Side-chain replacements in a minibinder for the ELMO domain

A binder for this site has to cover leucine, valine and aromatic side chains while accommodating the charged groups and exposed loop backbone beside them. The target is the ELMO domain of bovine ELMO domain-containing protein 1, and the binder is a helical protein of 67 residues.

Target sequence: QHEEMLLKLWKFLKPNTPLESRISKQWCEIGFQGDDPKTDFRGMGLLGLYNLQYFAERDAAAAQQVLSDSLHPKCSKFSKAEWEKKRMDKAIGYSFAIVGINITDLAYNLLVSGALKTHFYNIAPEAPTLSHFQQTFCYLMHEFHKFWIEEDPMDIMEFNRVREKFRKRIIKQL

Starting binder: SYAEEFERRYGSDPRARAGYDVFLDLKRAGAPPEEVLEALLRLGRSLNDSDFDMDALLLIVNYLLER

Modelled complex:
């Protein structure tokens, strides 16, 4: 059920790379921090997994591009050798799955605050659905990725600063 | 919790209360969250209350958050 969703998430994001086992170091290739993704969803629970699965299934090519870019960010401040060292330490890019969890938190807070109400009633034929929330997630995921590239941060240590600047930009647009 | 807020807000309306009780039953049975939301929205249509529809979505979203 939920493990089935994790396996589908892998297949959509890494269709040419078979997953060796359900517990595997391979999960870090899509941004999970350990070898069991279940341990990474504590903050947003199952909601984060639902959002990531929706994004990867709905637009696999776009999700794969976002994933690829997140692993190989442009950074003009480092030589190629310095970049390769920082990439091996996972210090330069952002973690696709963890960003997905953070964007889930942003979307959740927009929903709770009422900021999405008018938008949902403009686009929903009868009533807002879970997929409308998931579509908001996909939009924010794409916009955050663009924003991260624009900001060109030095490394992942700037994540909180970039996230908060992005949050303010999104709230202003609403 | 959000479930407590939902019950406080809608608990006196018998139709809204019936929808909440359906939510609890389906949640206990492990029903897919999309099916739970659809059931809530069907019951809520007689209320004709846009706040109920958003609150039903929030109830499902919080349920997923807590798992």
């Amino acid at each position: 059920q939920h493990e089935e969703m994790l396996l589908k998430l892998w297949k959509f994001l890494k269709p040419n790379t078979p997953l060796e086992s359900r517990i595997s170091k391979q999960w870090c290739e899509i941004g999970f921090q350990g070898d069991d993704p279940k341990t990474d969803f504590r903050g947003m629970g199952l909601l984060g997994l639902y959002n990531l699965q929706y994004f990867a299934e709905r637009d696999a090519a776009a999700a794969q591009q976002v994933l690829s870019d997140s692993l190989h960010p442009k950074c003009s401040k480092f030589s190629k050798a310095e970049w390769e060292k920082k990439r091996m330490d996972k210090a330069i890019g952002y973690s696709f799955a963890i960003v997905g969890i953070n964007i889930t938190d942003l979307a959740y807070n927009l929903l709770v605050s009422g900021a999405l109400k008018t938008h949902f009633y403009n686009i929903a034929p009868e009533a807002p659905t879970l997929s409308h929330f998931q579509q908001t997630f996909c939009y924010l995921m794409h916009e955050f990725h663009k924003f991260w590239i624009e900001e060109d941060p030095m490394d992942i240590m700037e994540f909180n600063r970039v996230r908060e600047k992005f949050r303010k930009r999104i709230i202003k647009q609403l | 919790s959000y479930a407590e807020e939902f019950e406080r807000r809608y608990g006196s309306d018998p139709r809204a209360r019936a929808g909440y009780d359906v939510f609890l039953d389906l949640k206990r049975a492990g029903a897919p969250p999309e099916e739970v939301l659809e059931a809530l929205l069907r019951l809520g249509r007689s209320l004709n209350d846009s706040d109920f529809d958003m609150d039903a979505l929030l109830l499902i979203v919080n349920y997923l958050l807590e798992r």

However plausible they look, all structures and binding effects here are computed, not measured.

At the start, binder helix 4 lays M54, L57, L58, V61, L64 and L65 across a surface that includes target L46, L47, Y108, L111 and F120. Helix 3 lies alongside, meeting target Y50, A127, T129 and L130. Each step is made from, and ranked against, the parent, meaning the best design so far. Replacements are always in the binder, and target residues are labelled as such.

1. In the predictions, G30->T + D51->W + N62->L appears to compromise binding severely. In the parent, loop residue G30 grazes target Q1, D51 forms a salt bridge with target K117, and N62 hydrogen-bonds to target Y108. Tryptophan and leucine cannot reproduce those polar pairings, but the variant has no reliable placement, so the loss cannot be traced to one replacement.

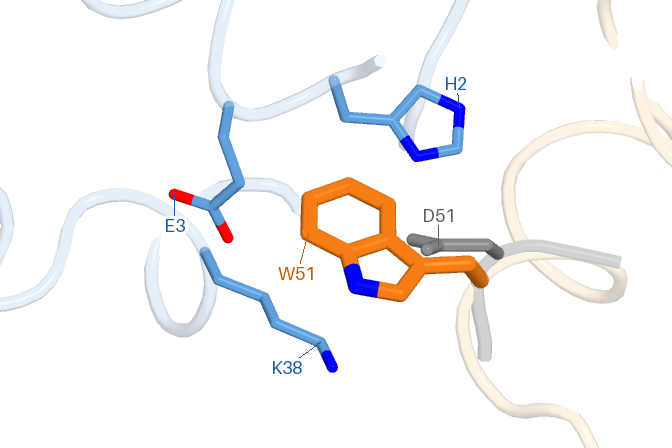
D51->W near target H2, E3 and K38, with the parent laid onto the new pose and the old side chain in gray, the new one in orange and target residues in blue. Here and below, any dashes link polar atoms that lie close in one sampled model; a bond that most other predictions lack is treated as absent in the text.

2. Taken as a whole, the L41->Y + S50->K + R67->S variant is predicted to bind less tightly than the parent. All three positions keep their partners, target A127, Y121 and L46 respectively, and Y41 adds a hydrogen bond to the backbone of target P128. Elsewhere, P33, D53 and L58 lose contact with target Y50, A127 and V112, which may outweigh the added hydrogen bonding.

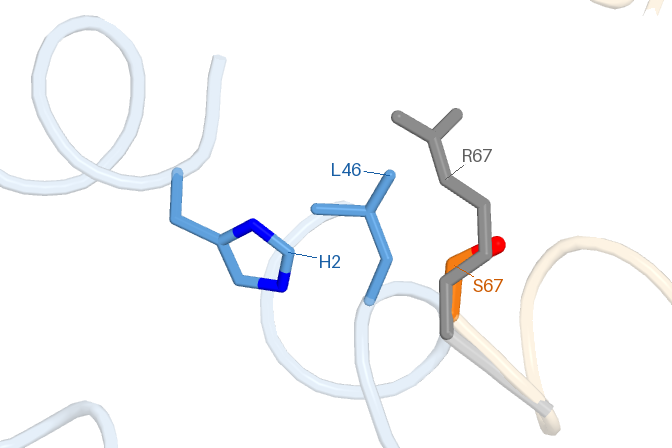
R67->S with target H2 and L46.

3. For N62->V, the computed binding call is essentially unchanged, and the parent stays. Valine gives up the hydrogen bond to target Y108 and only brushes that residue. The bond therefore seems to contribute little on balance, perhaps because water can satisfy the same groups.

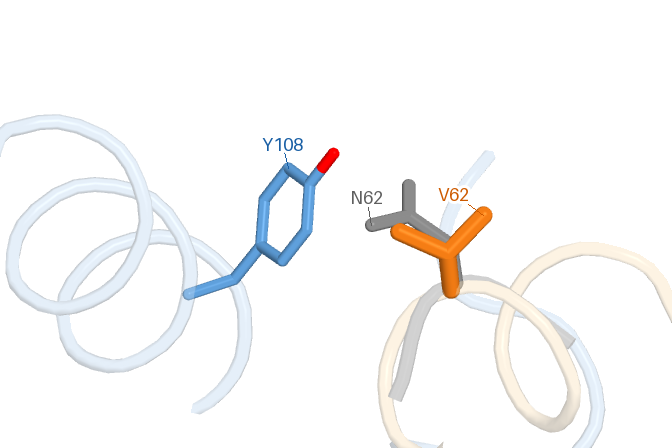
N62->V beside target Y108.

4. Should the binder carry L57->T + N62->L + L65->I, its affinity is expected to fall sharply. In the parent, L57 sits against target L111, F120 and P128, N62 meets target Y108, and L65 covers target M44 and Y108. The variant cannot be placed with confidence. A small, polar threonine in the nonpolar surroundings of position 57 is a plausible cause, though it is not tested alone.

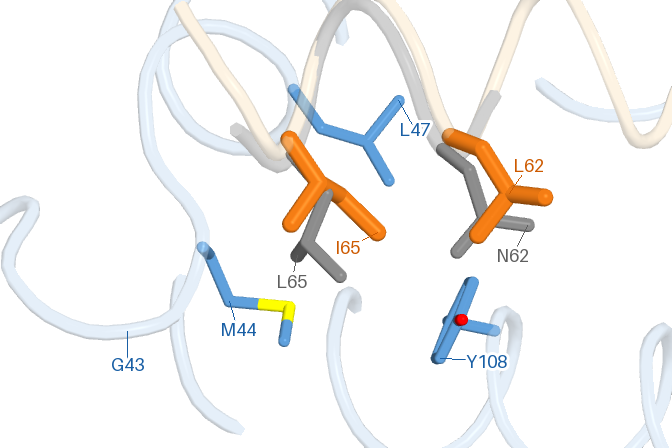
L65->I and N62->L with target G43, M44, L47 and Y108.

5. As modelled, D53->V appears to compromise binding. Valine keeps the contact with target A127 and adds target P128, while at the binder's end R67 leaves target L46. These contacts do not readily explain the decline. Lost charge or valine's lower helix propensity could contribute.

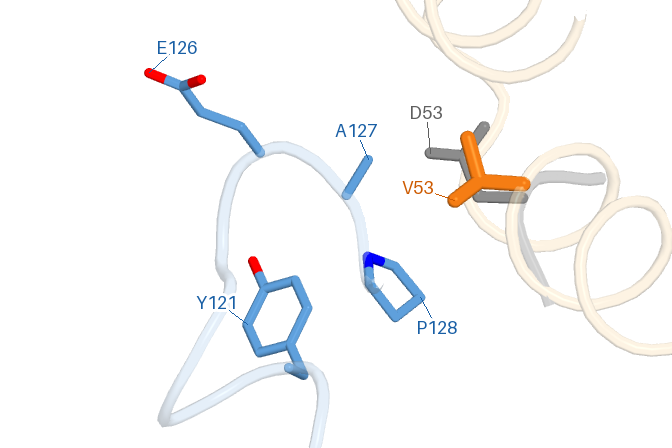
D53->V with target Y121, E126, A127 and P128.

6. Taken together, M54->F + L64->K + R67->Q is predicted to bind far less tightly than the parent. F54 keeps target K117 but trades target F120, Y121 and P128 for L111 and G114. K64 still touches target L47 and Y50, yet loses leucine's packing against target L46 and L130 and its backbone hydrogen bonds with target L46 and L47. A rigid ring and a new charge probably disturb opposite ends of helix 4, in unknown proportions.

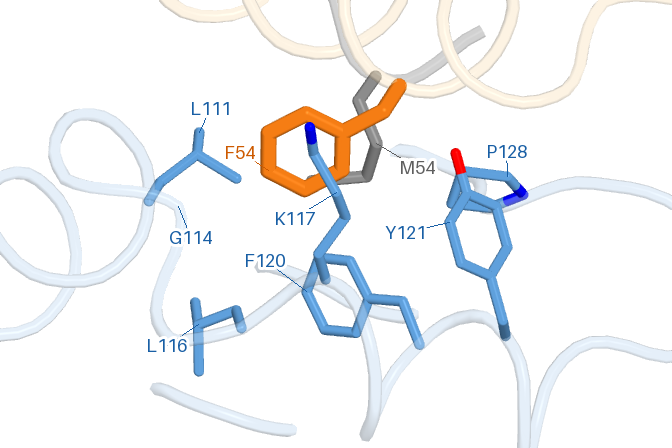
M54->F among target L111, G114, K117, F120, Y121 and P128.

7. For S50->P + L65->I + R67->Q, the computed binding call is slightly improved, and this variant becomes the parent. P50 retains the backbone hydrogen bond to target Y121, and Q67 stays against target L46. I65 adds target L47 to the existing contacts with target M44 and Y108. Proline often suits the start of a helix, and isoleucine may fit this patch more fully, but the small gain belongs to the set.

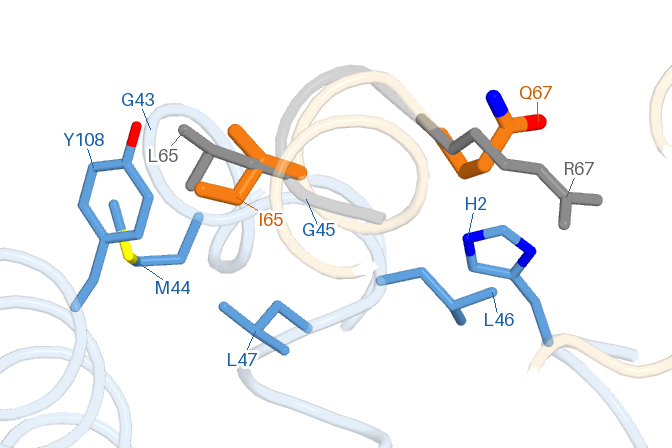
L65->I and R67->Q with target M44, L46, L47, Y108 and nearby residues.

8. Should the binder carry L58->K, its predicted affinity falls. Lysine lies against target L111 and V112, just as leucine does. Its methylene groups can preserve those contacts, but holding a charge beside two nonpolar side chains probably costs favorable interactions with water.

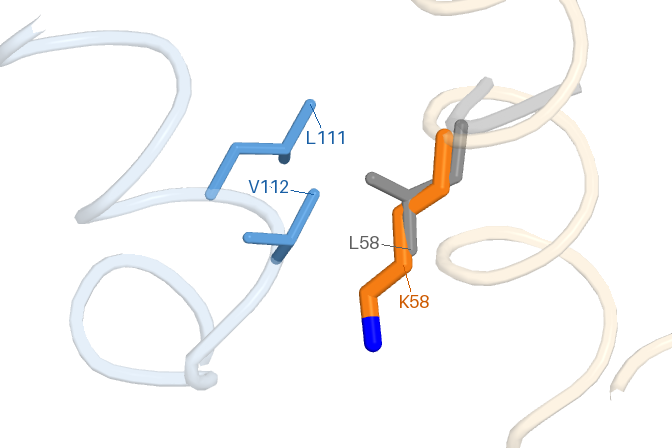
L58->K beside target L111 and V112.

9. By the calculation, L64->V appears to compromise binding severely. Valine retains target L47 and Y50, but no longer reaches target L46 or L130, and the backbone hydrogen bonds with target L46 and L47 disappear. Lysine loses the same contacts in step 6. Nonpolar character alone thus seems insufficient: leucine's length and shape may seat the helix end where its backbone can pair with the target's.

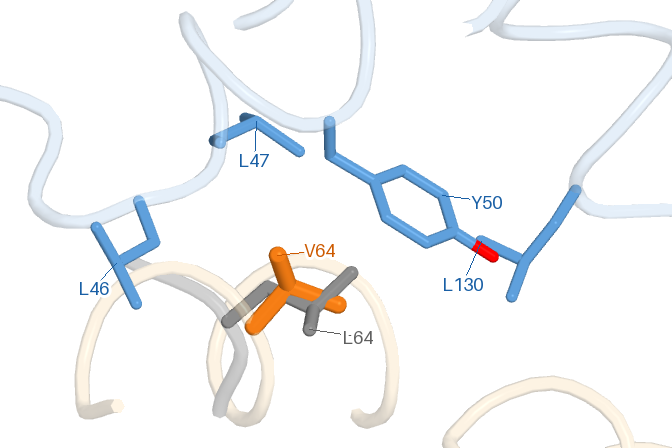
L64->V among target L46, L47, Y50 and L130.

10. Taken as a pair, L41->E + M54->L may well bind about as tightly as the parent, according to the model, and is not carried forward. The binder adopts a different pose. Position 41 leaves target A127 and skims target Y108, while position 54 moves from target F120 and P128 to target M5 and L46. The tie therefore says little about either replacement in the parent's arrangement.

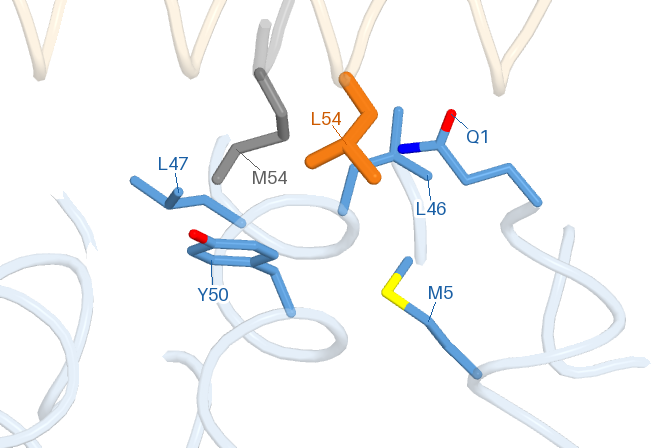
M54->L near target Q1, M5, L46, L47 and Y50, with the parent laid onto the new pose.

11. For N62->I + I65->N + Q67->T, the computed binding call is greatly weakened. I62 touches target Y108 without a hydrogen bond, and T67 stays on target L46. N65 keeps isoleucine's neighbors and adds hydrogen bonds to the backbone of target G43 and G45, while P33 and E34 lose target L130. Since step 3 tolerates losing the bond at position 62, burying a polar amide at 65 is a reasonable but unproven suspect.

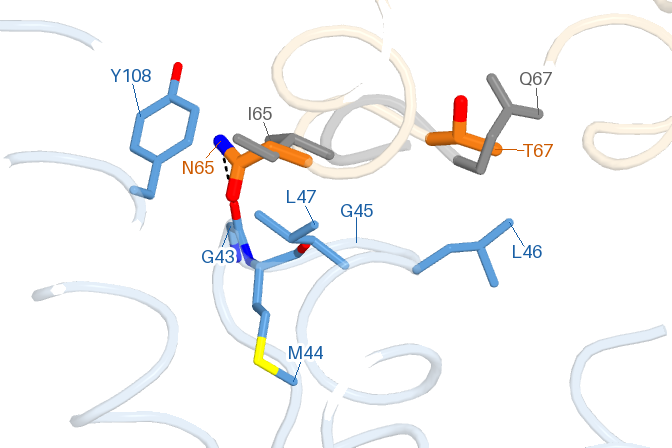
I65->N and Q67->T with target G43, M44, G45, L46, L47 and Y108.

12. Should the binder carry L58->R, its affinity is expected to drop steeply. No dependable pose emerges to show what replaces leucine's packing against target L111 and V112. Together with step 8, this suggests that the patch disfavors long cationic side chains, with the bulkier guanidinium group harder to accommodate.

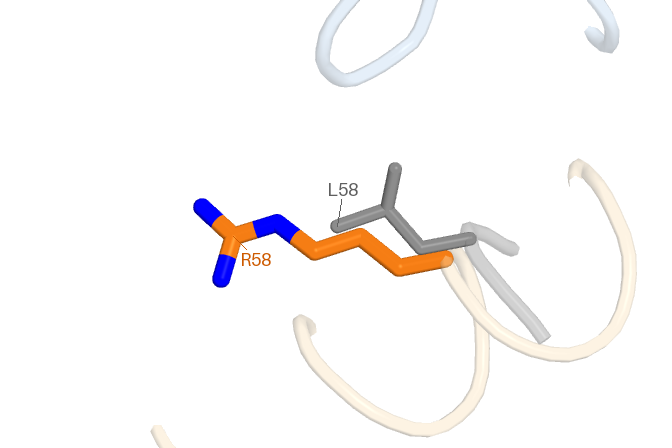
L58->R with the parent laid onto the new pose and no target residue close enough to draw.

13. In the predictions, L41->E + L58->I appears to boost binding, and both replacements pass into the parent. I58 keeps target L111 and V112 under a nonpolar side chain. E41 gives up target A127 and lightly touches target T129 and L130, while P33 now meets target L46 and L37 meets target Y50. A resettling of helix 3 may underlie the gain, although neither replacement can be credited separately.

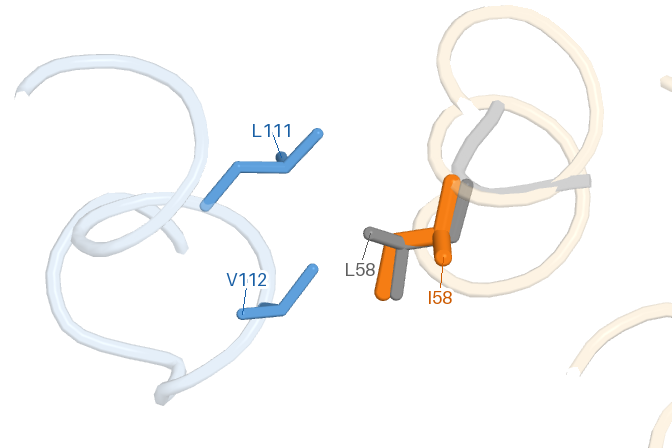
L58->I beside target L111 and V112.

14. Taken as a whole, the E34->L + V61->L + I65->W variant is modelled to bind less tightly than the parent. L34 rests against target Q1, which glutamate only grazes. L61 loses target L111, and W65 loses target L47 while gaining hydrogen bonds to the backbone of target G43 and G45. The salt bridge from D51 to target K117 also disappears, suggesting that the bulkier side chains displace helix 4.

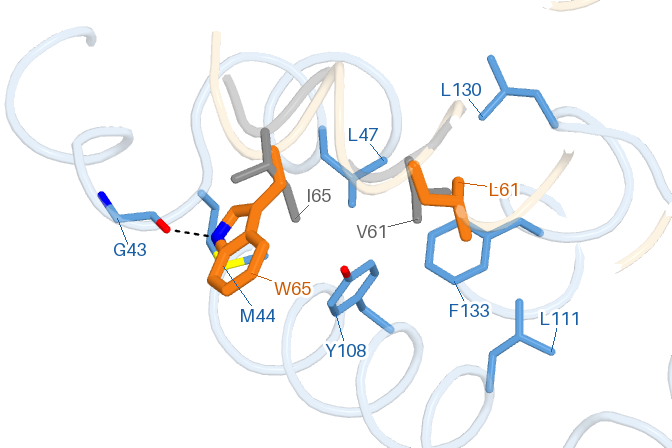
I65->W and V61->L with target G43, M44, L47, Y108, L111, L130 and F133.

15. For L37->I, the computed binding call is improved, and the variant becomes the parent. Isoleucine keeps target Y50 and adds target L130. Its neighbors on helix 3 also engage: E34 hydrogen-bonds to target Y50, and E41 lies against target T129 and bonds to the backbone of target L130. Moving the side-chain branch closer to the backbone seems to let this helix face fit more snugly.

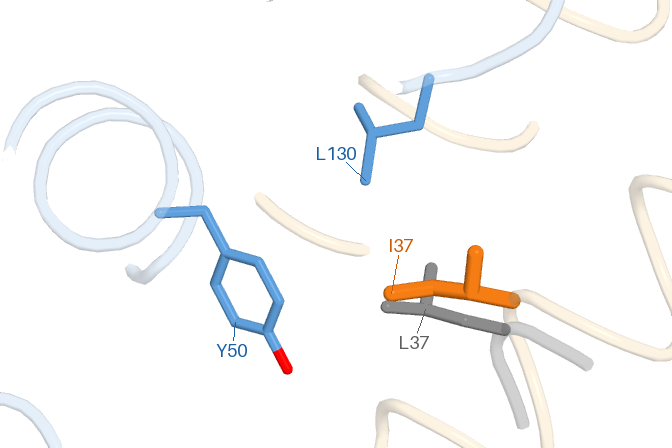
L37->I with target Y50 and L130.

16. Should the binder carry P32->H + E41->N, its predicted affinity falls sharply. H32 makes a new hydrogen bond from its loop to target Q1, but the shorter, neutral N41 holds neither target T129 nor L130. E34 and I37 also lose target Y50. The added loop contact apparently cannot compensate for a loosened helix 3, whichever replacement is responsible.

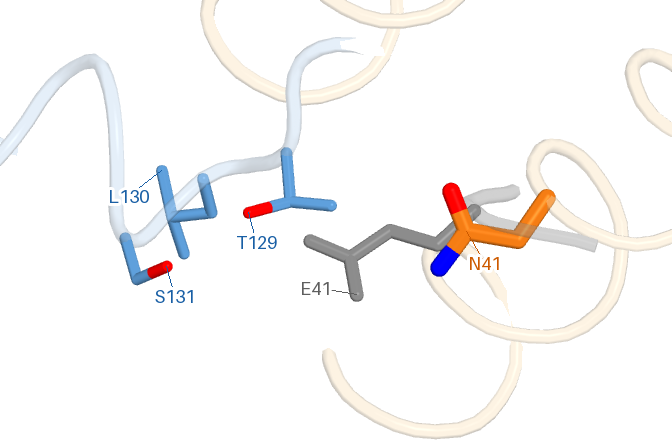
E41->N with target T129, L130 and S131.

The best design overall comes from step 15 and carries L37->I + L41->E + S50->P + L58->I + L65->I + R67->Q. Its predicted binding is far better than that of the start, and its interface is modelled with confidence.

Final binder: SYAEEFERRYGSDPRARAGYDVFLDLKRAGAPPEEVIEALERLGRSLNDPDFDMDALILIVNYLIEQ

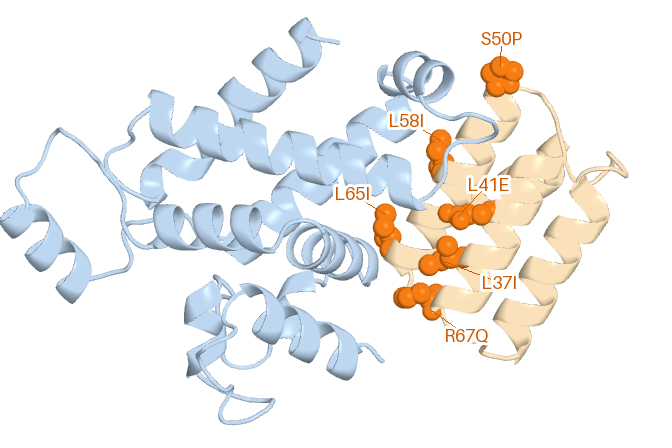
The whole final complex, with the target in pale blue, the binder in pale orange and side chains that differ from the start as orange spheres.

The predictions favor a closely fitted nonpolar stripe on binder helix 4. The clearest preferences are leucine at 64, which touches target L46, L47, Y50 and L130 and pairs with the backbone of target L46, and an aliphatic side chain at 58 against target L111 and V112. M54, L57, V61 and I65 complete the stripe from target F120 to M44, although these positions are varied only in combinations.

On helix 3, the predictions favor isoleucine at 37, flanked by glutamates at 34 and 41 that reach target Y50 and the backbone of target L130. Salt bridges from R45 to target E126 and from D51 to target K117 accompany this arrangement. Aspartate is preferred over valine at 53, whereas 62 tolerates valine. The results argue against positive charge at 58 and a shorter side chain at 64 and, less certainly, against polar or oversized residues elsewhere in the stripe, even when they bring extra hydrogen bonds.